# Editing a minibinder against a Nocardia DUF1877 protein

Target, a DUF1877 domain-containing protein from Nocardia: MGVIMSFTRVSAAELDRLTAATEWPDDFLDELAAPAGGPSGYLDKAWAGLDHLLAQAQIAVDLCETGRPLASENYFAWSPDDVSATAKTLSRYPFDELALFFDPAAMDEAGVYPNIWVRDGDVGLHYLRHHYDGLTLVFRYAAERNSGFLQHFG

Starting minibinder, 67 residues: ESFIELIAKNYERWLKPLRALRFILKEELRDRGGEEFLERFFERIENGDEEEKKELFEELKEFAEEH

The two are predicted to dock like this:
């Protein structure tokens, strides 16, 4: 169903346990702290478009490579320091600054996943805005709580 | 052009963000017999020089055309 990215807020202690583990129990997600009704960290397939716009705007946020590998191939650890630094950076750059670099033809030609940018046009731009605003919110929420993220990517 | 052809055409952008490339290629080659090819592909790309990395993306394109 496509390559999906999401962020689940975790305490530093939870992240330390996940980092130290050599194998994870099948139900490890059920044992993380229950969400407190905070904002969603779900990016769907938007990660590639956002990564592209951030790079074009020369904004030092790397959604794909920042997280550190864990004992599962699809999960990556973002420390509270990573979260705090990223939250600061995202807060400096509203989506309108990224939108200047939205170029569907160039994005499709460059192979920006999922390669739907000409097809979707302005719908694609609104899709990216929706997810960028959510991303900024969840990073700020986590940073305010000195939290890390468990990132799913895959 | 297929998505894999676009990836191969733009190989230089993929030399740094290998994590994303791995997940994309696993998805794109899932029902095409790509598992063994991709295991060797990523081993070679992580250990290769610039010339070998360019050759690997040509091999990727050829694999996708044949399968």
């Amino acid at each position: 169903m496509g390559v999906i990215m999401s962020f689940t807020r975790v305490s530093a202690a939870e992240l330390d346990r996940l980092t130290a583990a050599t194998e994870w129990p099948d139900d490890f997600l059920d044992e993380l702290a229950a969400p407190a009704g905070g904002p969603s960290g779900y990016l769907d397939k938007a990660w590639a478009g956002l990564d592209h716009l951030l790079a074009q705007a020369q904004i030092a946020v790397d959604l794909c490579e920042t997280g550190r590998p864990l004992a599962s191939e699809n999960y990556f650890a973002w420390s509270p320091d990573d979260v705090s630094a990223t939250a600061k950076t995202l807060s400096r750059y509203p989506f309108d600054e990224l939108a200047l670099f939205f170029d569907p033809a160039a994005m499709d030609e460059a192979g920006v996943y999922p390669n739907i940018w000409v097809r979707d046009g302005d719908v694609g731009l609104h899709y990216l805005r929706h997810h960028y605003d959510g991303l900024t919110l969840v990073f700020r929420y986590a940073a305010e709580r000195n939290s890390g993220f468990l990132q799913h990517f895959g | 052009e297929s998505f894999i052809e676009l990836i191969a055409k733009n190989y230089e952008r993929w030399l740094k963000p290998l994590r994303a490339l791995r997940f994309i290629l696993k998805e794109e080659l899932r029902d095409r017999g790509g598992e063994e090819f991709l295991e060797r592909f990523f081993e070679r790309i992580e250990n290769g020089d610039e010339e070998e990395k360019k050759e690997l993306f040509e091999e990727l394109k050829e694999f996708a055309e044949e399968h």

The target site combines aromatic side chains (W47, F76, Y113, F153), acidic ones (D51, E65, E73, E109) and exposed loop backbone. Binder helix 1 lies against the target stretch from E109 to N115, while binder helix 3 runs across target W47, F76 and F153, beside the C64–G67 loop.

All structures and outcomes here are computational estimates, with nothing measured. Each candidate is built from the best design so far, the baseline, and compared with it. Edits are always to the binder.

## 1. E27→D

E27→D in helix 3 is predicted to be harmless, though no improvement, so the baseline stays. The glutamate hydrogen-bonds to the backbone of target G2 and rests against G2 and V3. Aspartate, one carbon shorter, only touches G2, which suggests that the hydrogen bond is dispensable.

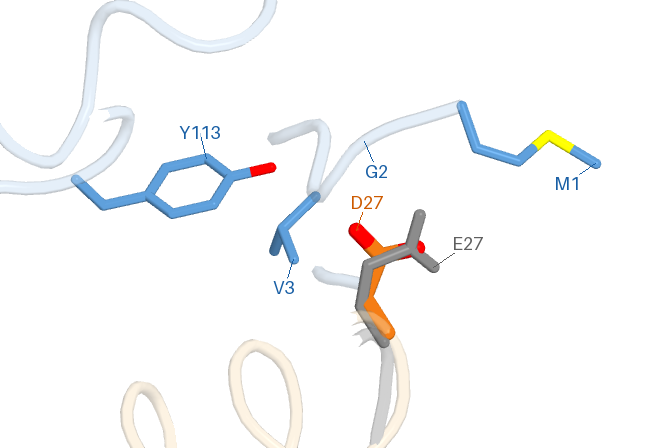
E27→D near target M1, G2 and V3, with the old side chain gray, the new one orange and target residues blue. Throughout, dashed lines are the polar contacts of just the one model drawn; the text counts only contacts that most of the models share.

## 2. F3→N and A20→F

With F3→N in helix 1 and A20→F in helix 3, the candidate comes out far behind in the prediction. Asparagine keeps contact with target N115 but gives up G111 and Y113. The new ring at position 20 reaches target M5 and F76 while leaving W47, and neighboring binder R19 loses its backbone hydrogen bond to target E65. Lost packing, crowding or both could be responsible.

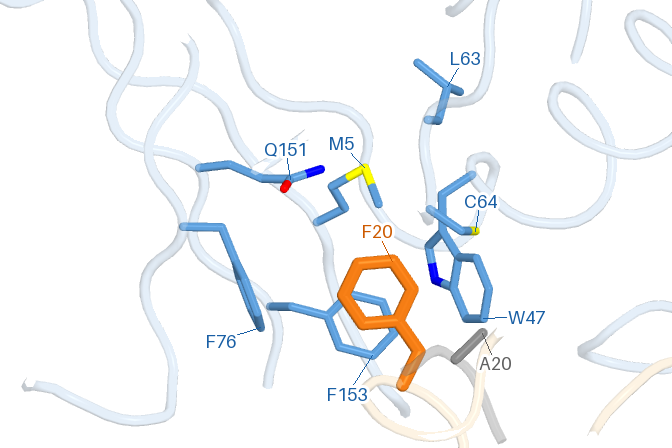
A20→F among target M5, W47, C64, F76 and F153.

## 3. R13→Y and F23→M

Pairing R13→Y in helix 2 with F23→M in helix 3 is predicted to be helpful, and both enter the baseline. R13 only grazes the target, and tyrosine makes no lasting contact. Methionine keeps target F76 and F153 but drops V3, N74 and G154, while binder A20 gains a backbone hydrogen bond to target E65. A flexible side chain may let the helix settle better, but neither edit is tested alone.

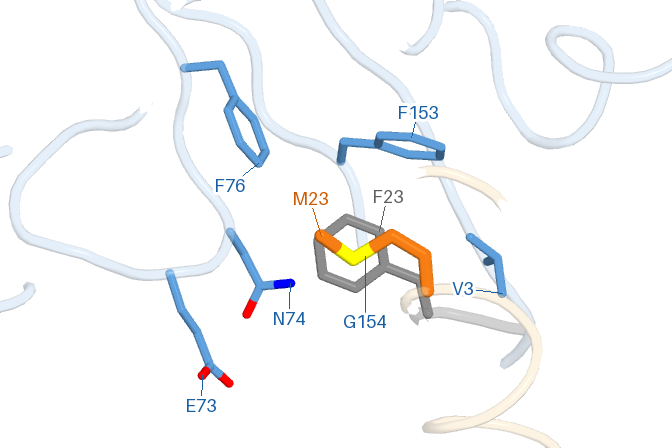
F23→M beside target V3, N74, F76, F153 and G154.

## 4. N10→V, L18→N and R19→Y

This candidate combines N10→V, in the loop after helix 1, with L18→N and R19→Y in helix 3, and falls far behind in the prediction. Valine cannot make asparagine's hydrogen bond to the backbone of target E109. Tyrosine bonds to target N74 and the F153 backbone, but abandons arginine's bonds to the C64–G67 loop. Position 18 stays peripheral, and binder F3 loses its packing, so the disturbance appears widespread.

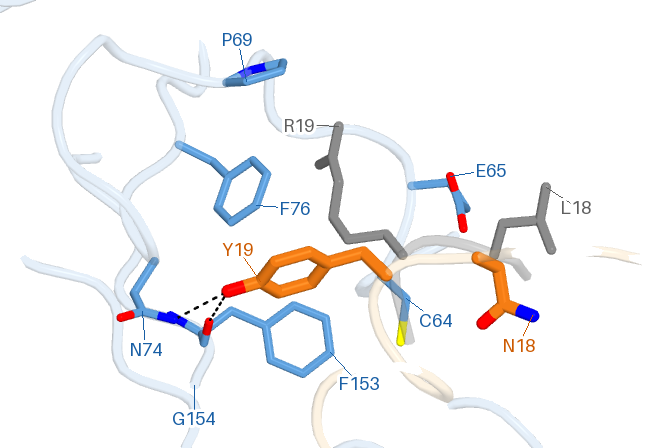
R19→Y and L18→N with target C64, E65, N74, F76 and F153.

## 5. R19→E

On its own, R19→E is predicted to be very harmful. Arginine hydrogen-bonds to the backbone of target C64 and G67 and lies against E65, F76 and F153. The variant cannot be placed reliably on the target, so its contacts are unknown. Glutamate cannot donate those bonds and would bring negative charge close to target E65, a likely explanation.

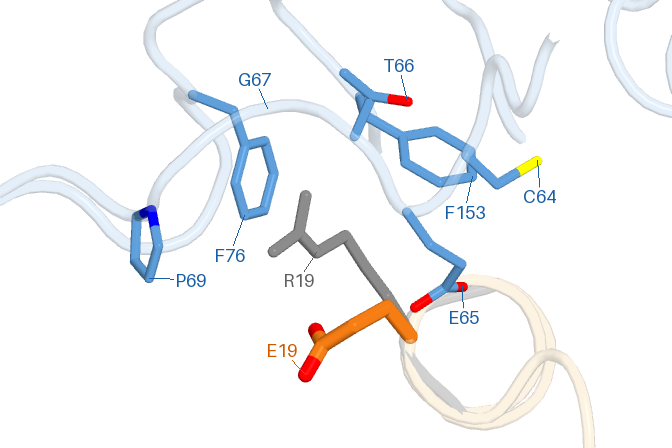
R19→E laid onto the baseline's pose, near target C64, E65, G67, F76 and F153.

## 6. P17→K, I24→F and E27→L

P17→K, just before helix 3, together with I24→F and E27→L within it, comes out behind in the prediction. Lysine forms salt bridges with target D51 and D62. However, position 24 trades target W47 for V3, leucine cannot hydrogen-bond to target G2, and binder R19 loses its bond to target C64. Any benefit from the salt bridges seems outweighed.

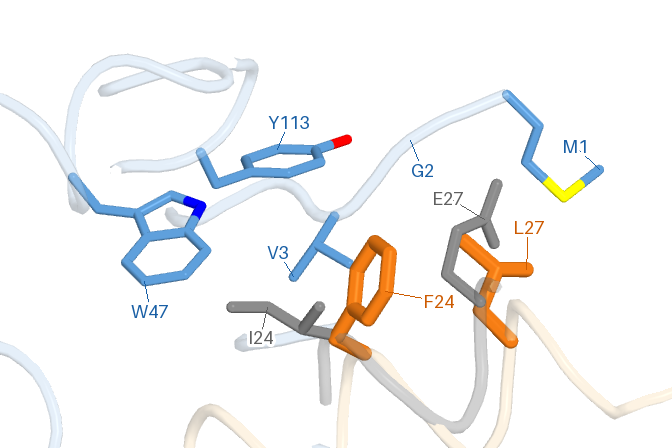
E27→L and I24→F near target M1, G2, V3, W47 and Y113.

## 7. L6→K

The prediction is essentially unchanged by L6→K in helix 1, and the edit is not kept. Either side chain only skims target D108, E109 and N115, and lysine forms no salt bridge despite the nearby acids. Binder W14 gains a hydrogen bond to the backbone of target A110, with no evident payoff.

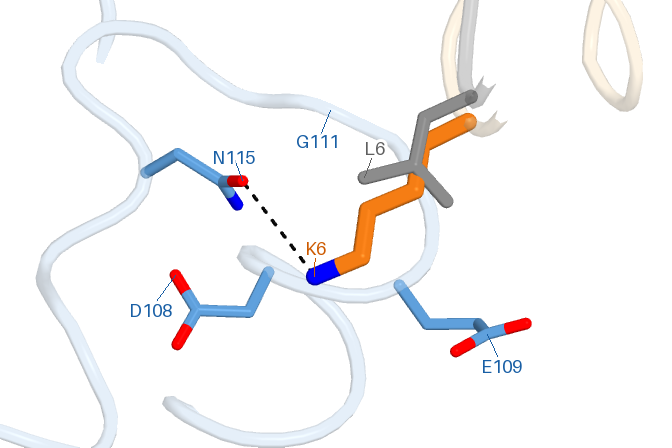
L6→K alongside target D108, E109, G111 and N115.

## 8. L18→F

L18→F, at the start of helix 3, is predicted to be harmful. Position 18 goes from brushing target E65 to making a backbone hydrogen bond with it, while binder A20 loses its own. The ring finds no new packing, and this exchange of bonds does not clearly explain the drop.

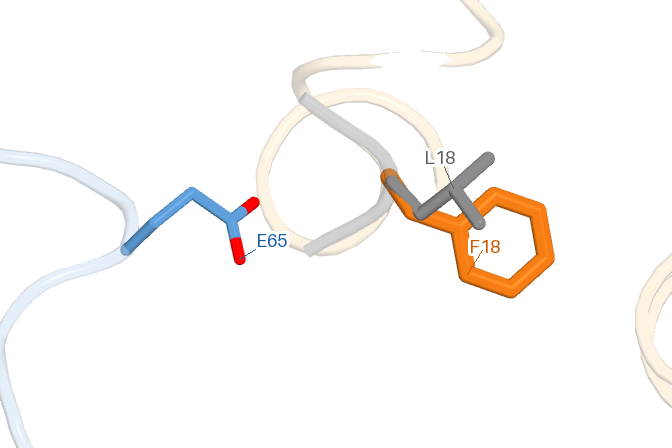
L18→F next to target E65.

## 9. E28→R

The charge reversal E28→R in helix 3 comes out behind in the prediction. Glutamate has only glancing contact with target Y113, as does arginine with Y113 and P114. Binder E27 loses its hydrogen bond to target G2, but candidate 1 loses that bond without cost, so the cause remains unclear.

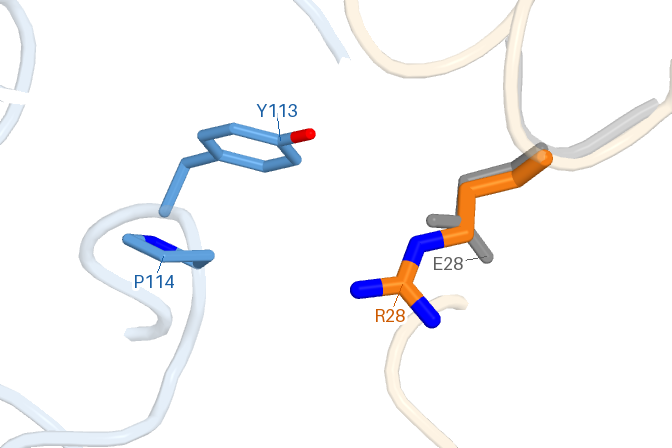
E28→R near target Y113 and P114.

## 10. P17→H, R19→Q and E27→Q

Together, P17→H, R19→Q and E27→Q are predicted to be harmful. Histidine settles against target E65, and Q27 still touches target G2 and V3 without the hydrogen bond. Q19 preserves the bonds to target C64 and E65 but misses G67 and F153, and binder M23 slips off target F76. Glutamine looks like an incomplete substitute for arginine, though the other edits may contribute.

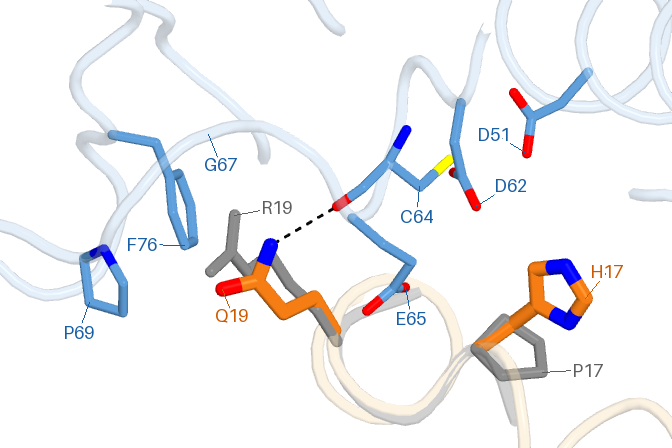
R19→Q and P17→H with target D51, C64, E65, G67 and F76.

## 11. F3→L, I24→V and E39→K

The trio F3→L, I24→V and E39→K is predicted to be harmless, leaving the baseline as it is. Leucine retains target G111, Y113 and N115, and valine retains target W47 and Y113, so somewhat smaller hydrophobic side chains seem sufficient. Position 39, in helix 4, has no stable contact with either charge.

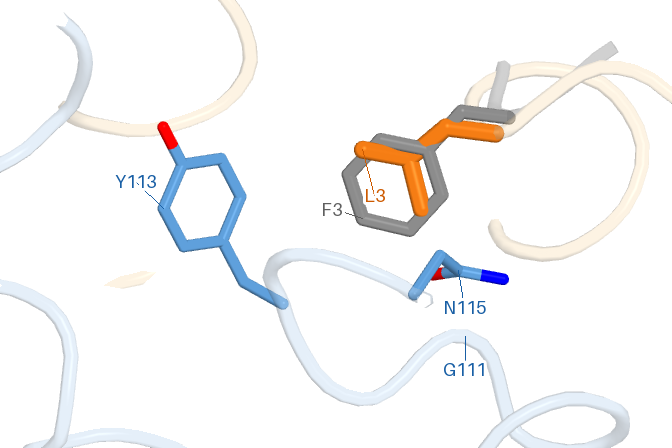
F3→L against target G111, Y113 and N115.

## 12. P17→A and I24→W

P17→A with I24→W lands far behind in the prediction. Alanine, like proline, hardly engages target E65. Tryptophan keeps target Y113 but loses W47, and binder F3 loses target G111. Phenylalanine at 24 also loses W47, hinting that aromatic rings fit poorly here, although neither is tested alone.

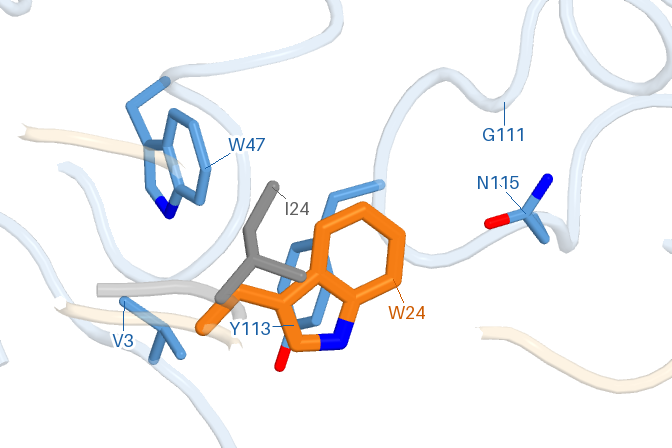
I24→W among target V3, W47, G111 and Y113.

## 13. F3→L, A20→G and H67→N

The candidate carrying F3→L, A20→G and C-terminal H67→N comes out ahead in the prediction and becomes the baseline. Leucine holds target G111 and N115 but not Y113, glycine only grazes the surface that alanine occupied, and position 67 stays out of the interface.

The new contacts appear elsewhere. Binder Y13 hydrogen-bonds to target H52, binder W14 bonds to the backbone of target A110, and binder L6 meets target E109, although binder E27 loses its bond to target G2. Removing the methyl group at 20 may let the binder reseat, but no single edit can take the credit.

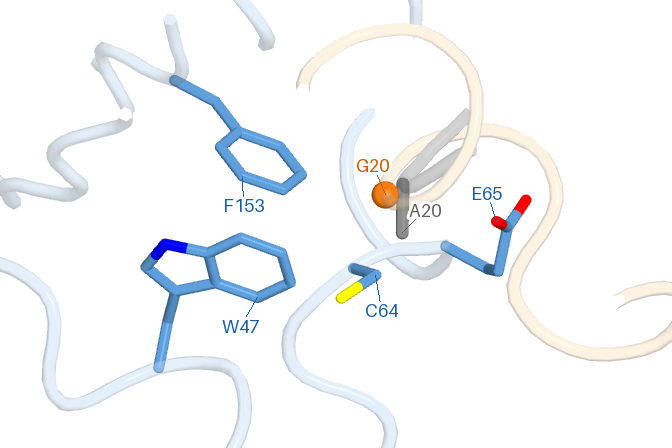
A20→G facing target W47, C64, E65 and F153.

## 14. L3→F and M23→I

Reverting L3→F while adding M23→I is predicted to be very harmful. Position 3 exchanges target N115 for Y113, isoleucine leaves target F76 for V3 and G154, and binder Y13 loses its bond to target H52. Since earlier baselines carry F3, the branched isoleucine is a reasonable suspect, though an unproven one.

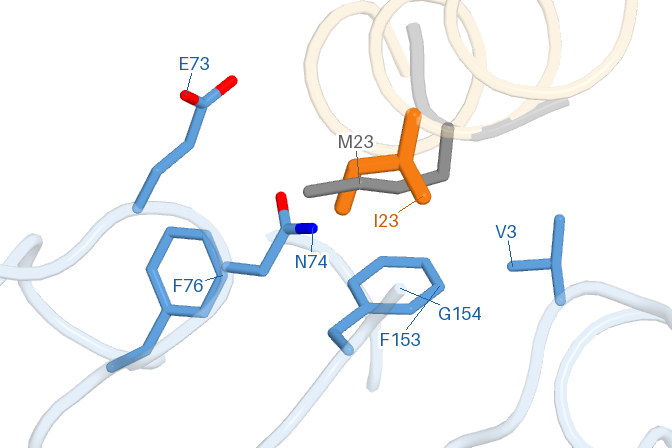
M23→I beside target V3, F76, F153 and G154.

## 15. E5→I, L18→R and M23→P

E5→I in helix 1, with L18→R and M23→P in helix 3, comes out far behind in the prediction. In the baseline, E5 has no regular partner, L18's backbone bonds to target E65, and M23 covers target F76 and F153. No trustworthy bound arrangement emerges for the variant. Proline may well disrupt helix 3, but its effect cannot be separated from the others.

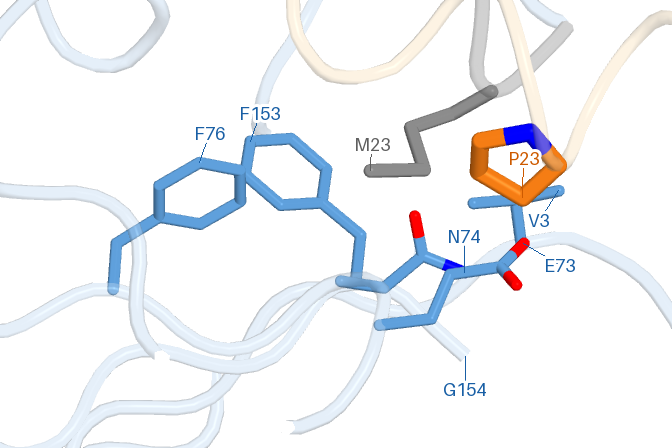
M23→P with target V3, N74, F76 and F153.

## 16. P17→R

The single loop edit P17→R is predicted to be helpful and joins the baseline. Proline makes only marginal contact with target D51 and E65, whereas arginine forms a salt bridge with D51. That charge pairing plausibly explains the gain, even as binder R19 loses some packing against target C64. Lysine also reaches D51 in candidate 6, where the accompanying edits may mask a benefit.

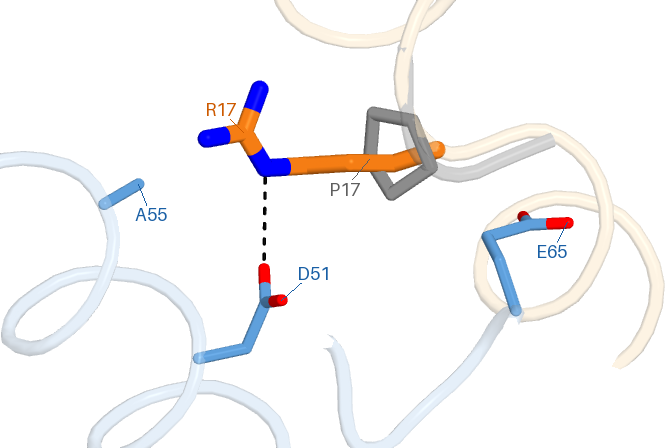
P17→R near target D51, A55 and E65.

## 17. L3→S and R17→A

Combining L3→S and R17→A puts the candidate far behind in the prediction. Small, polar serine gives up leucine's packing against target G111 and N115, and alanine removes the salt bridge to target D51. The hydrogen bonds from binder Y13 and W14 also disappear, and new contacts from binder L6 and E27 evidently do not compensate.

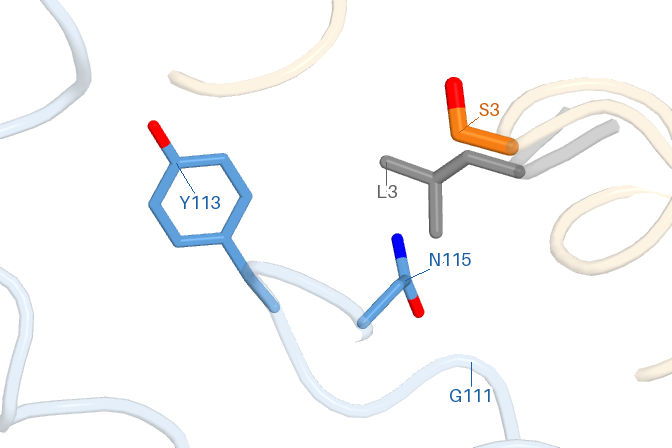
L3→S beside target G111, Y113 and N115.

## 18. E1→D

At the N-terminus, E1→D comes out level in the prediction and is not carried forward. Glutamate sits near the like-charged target E109, while aspartate has no persistent contact. Any repulsion there appears to matter little.

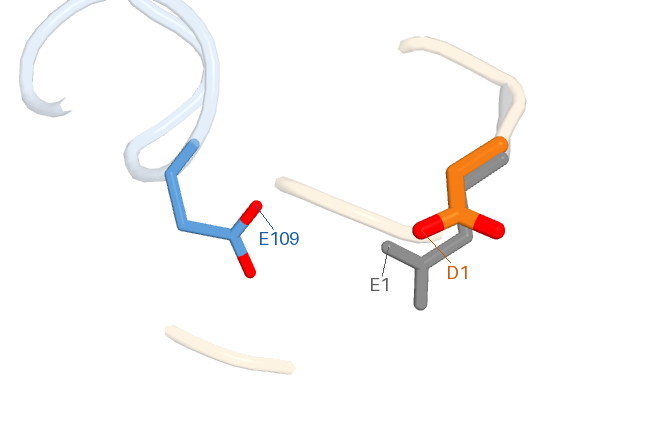
E1→D with target E109.

## 19. K9→N, N10→Y and G20→F

K9→N and N10→Y, around the end of helix 1, plus G20→F are predicted to be very harmful. Target E109 loses both its salt bridge with binder K9 and its hydrogen bond from binder N10. F20 contacts target M5, W47, C64 and F153, but binder L18 and R19 lose their backbone bonds to target E65, even though R19 gains a salt bridge there. As in candidate 2, the ring may wedge helix 3 out of place.

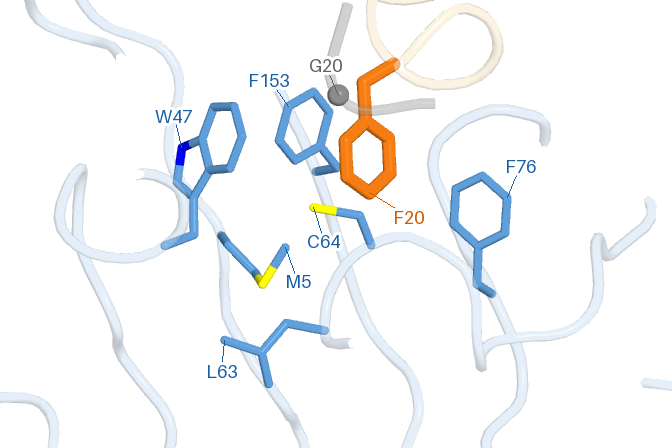
G20→F among target M5, W47, C64, F76 and F153.

## What this target wants from a binder

The best design is candidate 16, which carries F3→L, R13→Y, P17→R, A20→G, F23→M and H67→N. It comes out far ahead of the start in the prediction, with a confidently modelled interface.

Final sequence: ESLIELIAKNYEYWLKRLRGLRMILKEELRDRGGEEFLERFFERIENGDEEEKKELFEELKEFAEEN

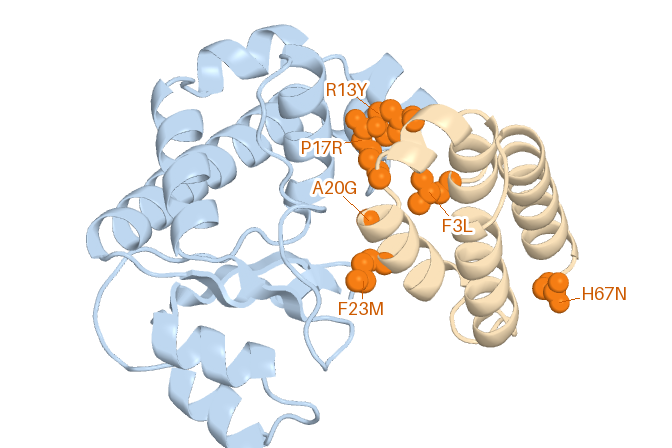
The final complex, with the target pale blue, the binder pale orange and side chains that differ from the start as orange spheres.

The predictions most clearly favor two binder arginines: R19, which grips the backbone of the target's C64–G67 loop, and R17, which pairs with target D51. Single edits support both.

Combined edits suggest the rest. The predictions favor a tiny residue at binder position 20, methionine at 23 against target F76 and F153, and isoleucine or valine at 24 against target W47 and Y113. They also favor a hydrophobic residue at 3, near target G111 and N115. Polar contacts complete the modelled interface, with binder K9 and N10 holding target E109, and binder Y13 and W14 bonding to target H52 and A110.

By the same predictions, avoid replacing binder R19, especially with glutamate, and avoid phenylalanine at 18 or arginine at 28. Aromatic rings at 20 or 24, small polar residues at 3, and isoleucine or proline at 23 also look unfavorable, though each is seen only alongside other edits.